Mutations in a minibinder against DNA polymerase III subunit chi

The target is DNA polymerase III subunit chi from Alphaproteobacteria.

Target sequence: MKVRFYQLTSAPLGKVLPKLLEKIYEQRQRILVLCSNEETVQAFNEGLWTYRPTSFLPHGTSKEGDATNQPIWLSSKVEPLNGATVCVSIEPKKLEELSRFEVVVYLFESSRNAAFISLWQECQNKKIETVFWDQDVEGAWVEKVAAEVG

Starting binder sequence: SKEEKFEKKLKEKLKNMPVSEEAAIEIEELVEKLFGGDEELLIEYYAFAKKAFRKSKLERKKNQ

All structures and effects on binding described here are a model's predictions, plausible estimates rather than measurements.

(1) The E28L and E39R changes together seem to hurt predicted binding. The binder's Glu28, in helix 2, lies against target Phe56, whereas its Glu39, in helix 3, makes no regular contact. The mutant cannot be placed reliably on the target, and neither mutation can be blamed alone. The starting sequence remains the working design.

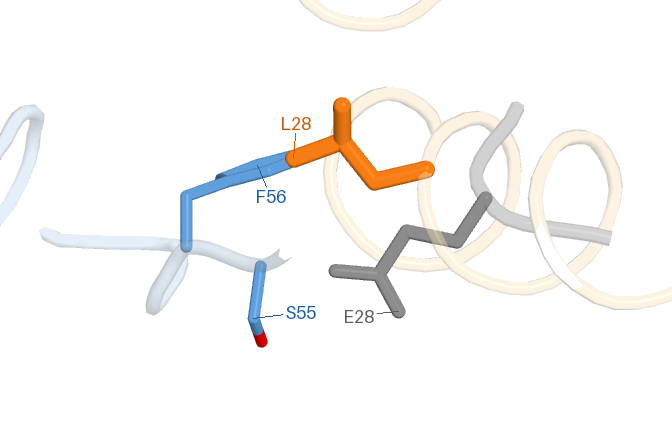
E28L near target Ser55 and Phe56, with the mutant superimposed on the earlier pose (old side chain gray, new orange, target residues blue). The close-ups each come from a single predicted structure, whose polar contacts are dashed; only those that persist from model to model count as bonds in the text.

(2) The E39L and Y46A variant is predicted to be a weaker binder than the working design. In binder helix 3, Tyr46 covers the target loop at Thr54, Ser55 and Phe56. Alanine removes the ring, which may explain why no dependable pose emerges, although E39L could contribute.

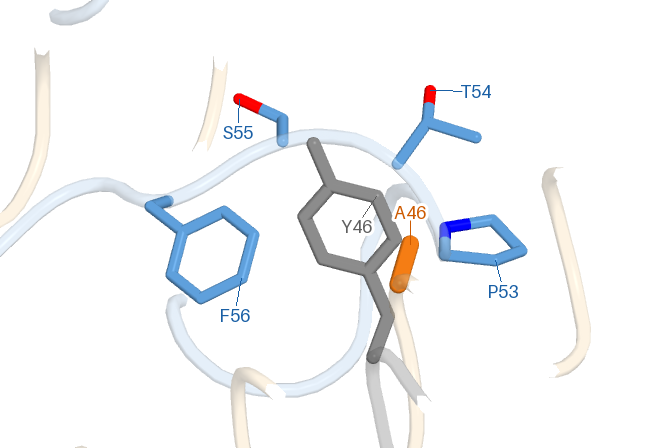
Y46A beside target Pro53, Thr54, Ser55 and Phe56.

(3) Swapped into the working design, M17S and F53M leave predicted binding about the same. Binder position 17, in a loop, stays clear of the target. In helix 3, flexible Met53 touches target Trp49 and Phe56 as the phenylalanine does, and binder Pro18 and Lys57 gain contacts with target Asn69 and Trp49, respectively. The pair is not retained.

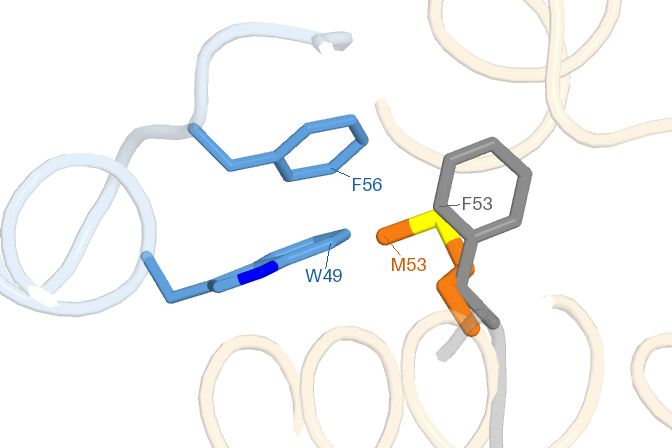
F53M with target Trp49 and Phe56.

(4) In comparison to the working design, the binder carrying M17Q shows essentially no change in computed affinity. Neither side chain engages the target from this loop. Binder Lys61 loses a hydrogen bond to the backbone of target Lys63, at no evident cost, and Met17 stays.

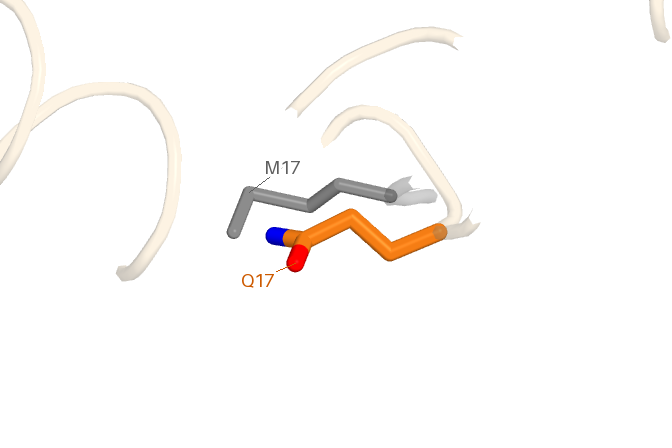
M17Q, with no target residue close enough to draw.

(5) With E28Q in place, the binder is expected to outbind the working design. Gln28 rests against target Phe56 just as the glutamate does. The amide preserves the shape but removes the charge, which may be more comfortable beside a nonpolar ring. This mutant becomes the working design.

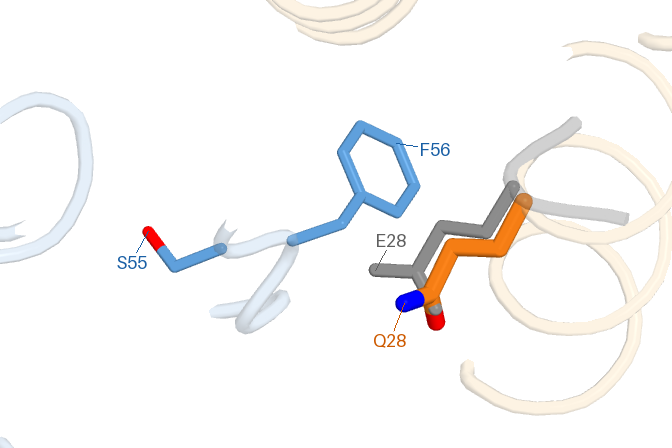
E28Q beside target Ser55 and Phe56.

(6) It would seem that Y46N leaves predicted affinity far lower. Binder Tyr46 lies across target Thr54 and Phe56, and with asparagine the model finds no convincing arrangement. Together with the alanine mutant, this suggests that a small side chain, polar or not, cannot replace the broad aromatic surface.

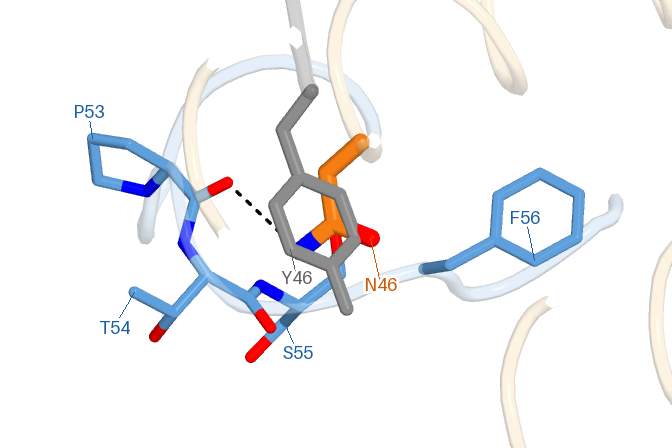
Y46N beside target Pro53, Thr54, Ser55 and Phe56.

(7) The R54E change seems to hurt binding in the model. Arg54, in binder helix 3, forms a salt bridge with target Glu46 and leans on target Trp49. Glutamate still touches Trp49 and hydrogen bonds to it, but forfeits the bridge and brings a negative charge near target Glu64, a likely source of repulsion. Binder Lys57 also loses its hydrogen bond to target Gln70.

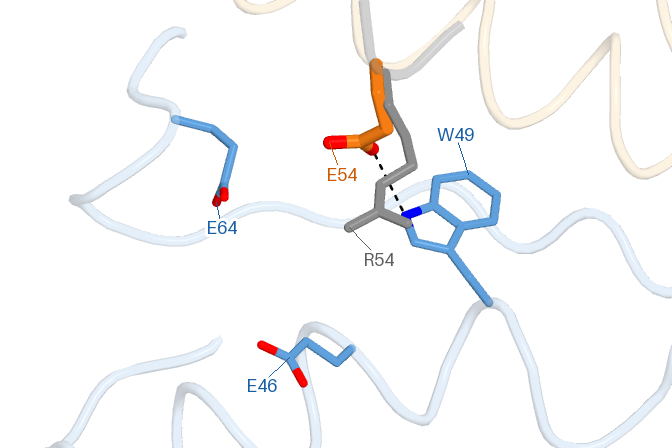
R54E among target Glu46, Trp49 and Glu64.

(8) The R54Q and K57R variant is predicted to be a stronger binder than the working design. Binder Gln54 touches and hydrogen bonds to target Trp49 as glutamate does, but without the charge, so the salt bridge appears dispensable. One turn further along, Arg57 preserves the lysine's hydrogen bonds to target Gln70 and the His59 backbone, though not its contact with Glu64. Binder Val19 loses a backbone hydrogen bond to target Gln70. Both mutations are carried forward, their separate contributions unknown.

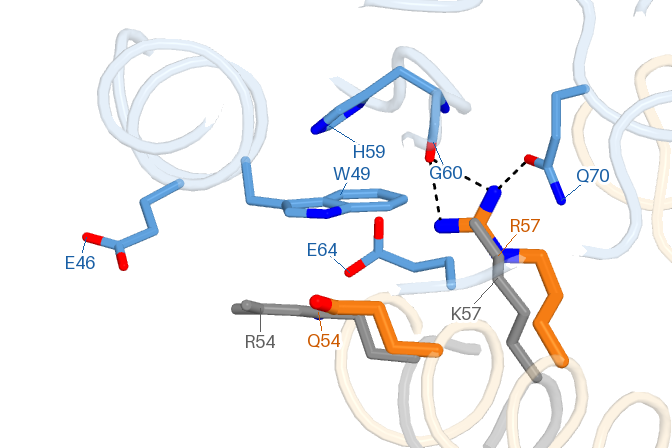
R54Q and K57R with target Glu46, Trp49, His59, Gly60, Glu64 and Gln70.

(9) Introduced into the working design, E21D and F53V greatly impair predicted binding. In binder helix 2, the shorter Asp21 keeps the salt bridge to target Arg30 but no longer reaches Pro71. Binder Phe53 spans target Trp49, Phe56 and Pro58, whereas valine meets only Phe56, and neighbouring Gln54 loses its hydrogen bond to Trp49. Both truncations shed packing, and either could be responsible.

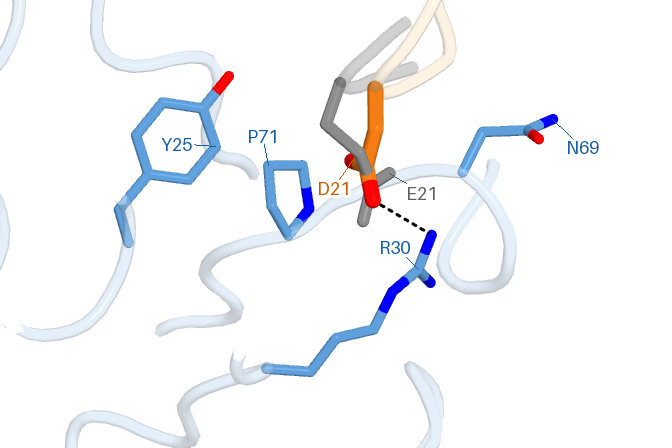
E21D with target Tyr25, Arg30, Asn69 and Pro71.

(10) Compared with the present working design, the binder carrying M17Q shows a loss of computed affinity. The same mutation is neutral in mutant 4, and this loop position still makes no lasting contact with the target, so the contacts do not explain the loss.

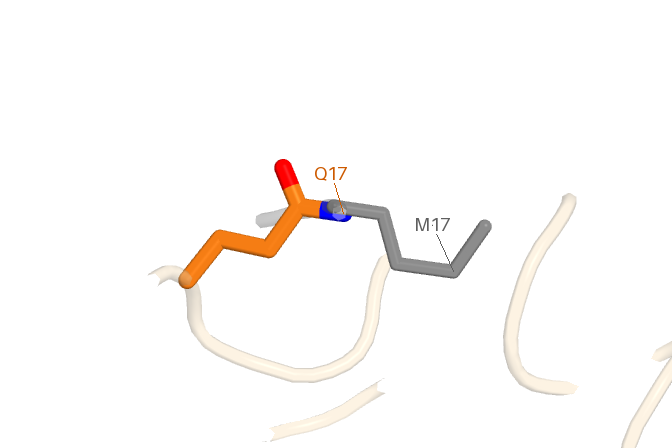
M17Q, with the earlier binder superimposed on the new pose and no target residue within drawing range.

(11) With F53M in place, the binder appears to fall far short of the working design in predicted binding. No trustworthy pose is found without the ring against target Trp49, Phe56 and Pro58. Methionine is tolerated alongside M17S in mutant 3, so its effect may depend on context: binder Phe53 now also reaches Pro58 and perhaps bears more of the interface.

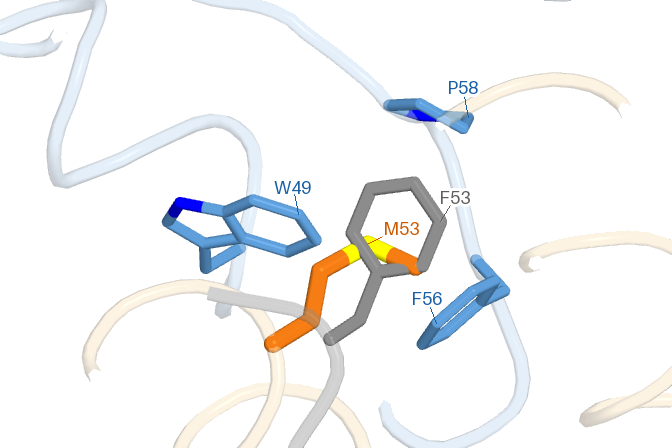
F53M with target Trp49, Phe56 and Pro58.

(12) It would seem that F53L leaves modelled affinity much lower. The binder's placement again becomes uncertain. Leucine is hydrophobic, but smaller than phenylalanine and not flat, which suggests that in this background target Trp49, Phe56 and Pro58 call for a ring.

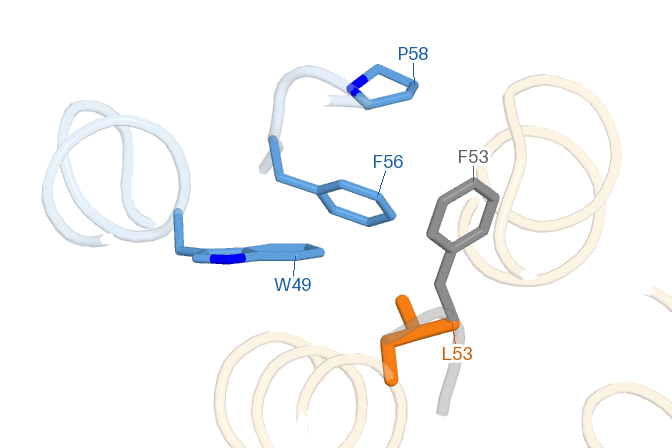
F53L with target Trp49, Phe56 and Pro58.

(13) The V31I and L34Y changes seem to help predicted binding. Both lie in binder helix 2, and neither position touches the target consistently before or after. The larger side chains might steady the binder's own fold, but the contacts offer no explanation. Both enter the working design.

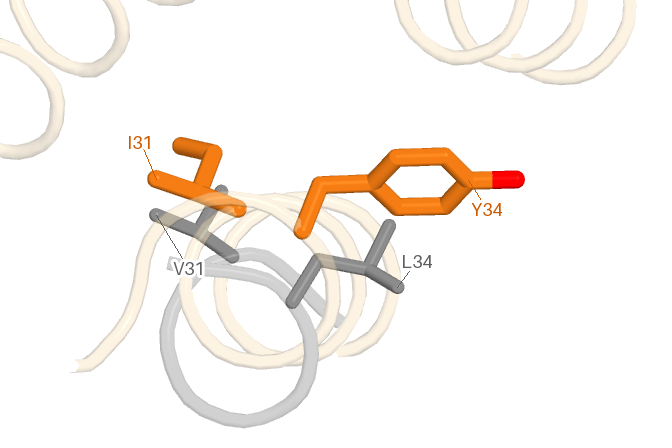
V31I and L34Y, with no target residue near enough to show.

(14) The Q28F and R57S variant is expected to be a far weaker binder than the working design. Binder Phe28 still meets target Phe56. Ser57 keeps a hydrogen bond to target Gln70 but reaches neither the His59 backbone nor Glu64, which the arginine touches in the working design. Binder Glu21 trades its salt bridge with target Arg30 for a hydrogen bond to Tyr25, while binder Ala24 and Ile27 leave target Pro58 and Phe56. Despite new contacts with target Asp66 and Gln70, the bulkier ring, the shorter side chain or both appear to unseat helix 2.

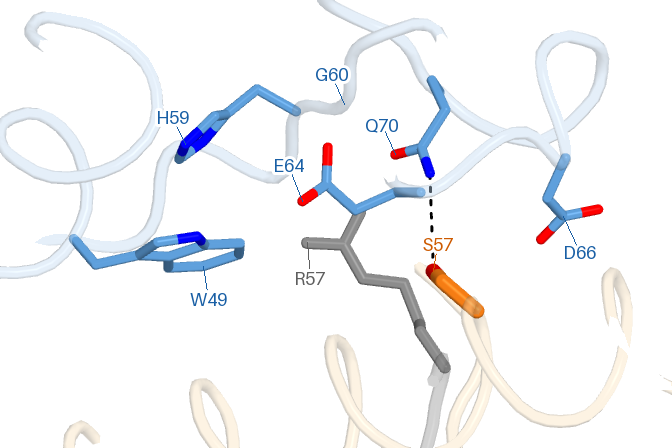
R57S with target Trp49, His59, Gly60, Glu64, Asp66 and Gln70.

(15) Swapped into the working design, K5E and L42K boost predicted binding. Binder position 5, in helix 1, remains away from the target. In helix 3, Leu42 rests on target Thr54, whereas lysine only grazes it. That packing thus seems expendable, though the contacts do not account for the gain. Both mutations are kept.

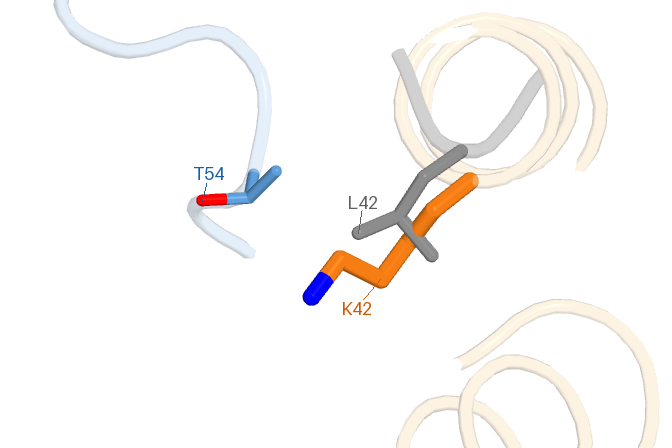
L42K beside target Thr54.

(16) Relative to the working design, the binder carrying E21G and A52G shows a loss of expected affinity. Binder Gly21 gives up the salt bridge to target Arg30 and the packing on Pro71, making only a backbone hydrogen bond to Tyr25. Helix 2 picks up contacts with target Tyr25 and Arg28, while binder Ser20 loses its hold on target Pro58 and Asn69. Binder position 52 makes no regular contact, but either glycine could loosen its helix.

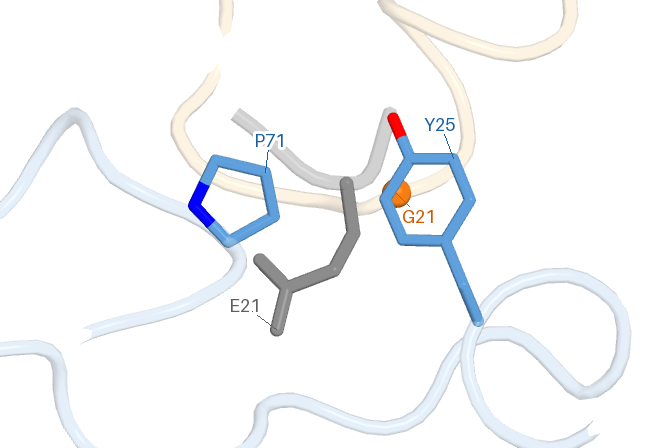
E21G near target Tyr25 and Pro71, with the earlier binder superimposed on the new pose.

(17) With E21G and N63Q in place, the binder is predicted to underperform the working design. Binder position 63, at the end of helix 3, stays off the target, and Gly21 merely brushes target Tyr25 and Pro71. The Arg30 bridge and the Ser20 contacts with target Pro58 and Asn69 disappear again, and new packing on target Arg28, Phe56 and Gln70 does not compensate. The repetition points to the loss of Glu21, although E21G is never tested alone.

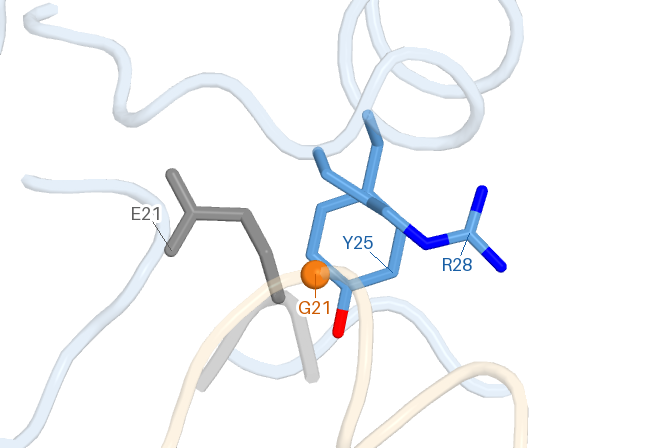
E21G near target Tyr25 and Arg28, with the earlier binder superimposed on the new pose.

The best design overall is mutant 15, which carries K5E, E28Q, V31I, L34Y, L42K, R54Q and K57R. It has a confidently modelled interface and is predicted to bind far better than the starting design.

Final binder sequence: SKEEEFEKKLKEKLKNMPVSEEAAIEIQELIEKYFGGDEELKIEYYAFAKKAFQKSRLERKKNQ

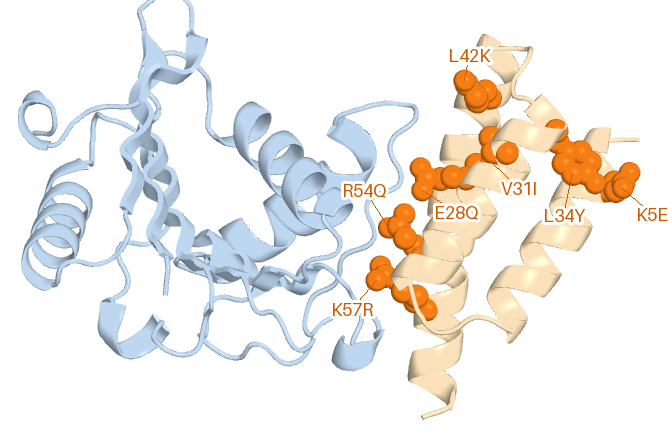
The final complex, with the target pale blue, the binder pale orange and side chains that differ from the start as orange spheres.

The predictions favor a binder that covers target Trp49, Phe56 and Pro58 with phenylalanine at position 53, and the Thr54 to Phe56 loop with tyrosine at 46. Between them, binder Lys50, never varied here, hydrogen bonds to the target backbone at Trp49, Arg52, Pro53 and Ser55. Neutral glutamines suit binder position 28, beside target Phe56, and position 54, beside target Trp49. At the margins, the preferred designs keep a long basic side chain at 57 for target His59 and Gln70, glutamate at 21 for target Arg30 and Pro71, and Ser20 against target Asn69.

The predictions disfavor replacing either aromatic ring with something smaller and placing a negative charge at binder position 54, near target Glu64. With less certainty, since these mutations come only in pairs, they also argue against shortening binder residues 21 or 57 and against large hydrophobic side chains at 28.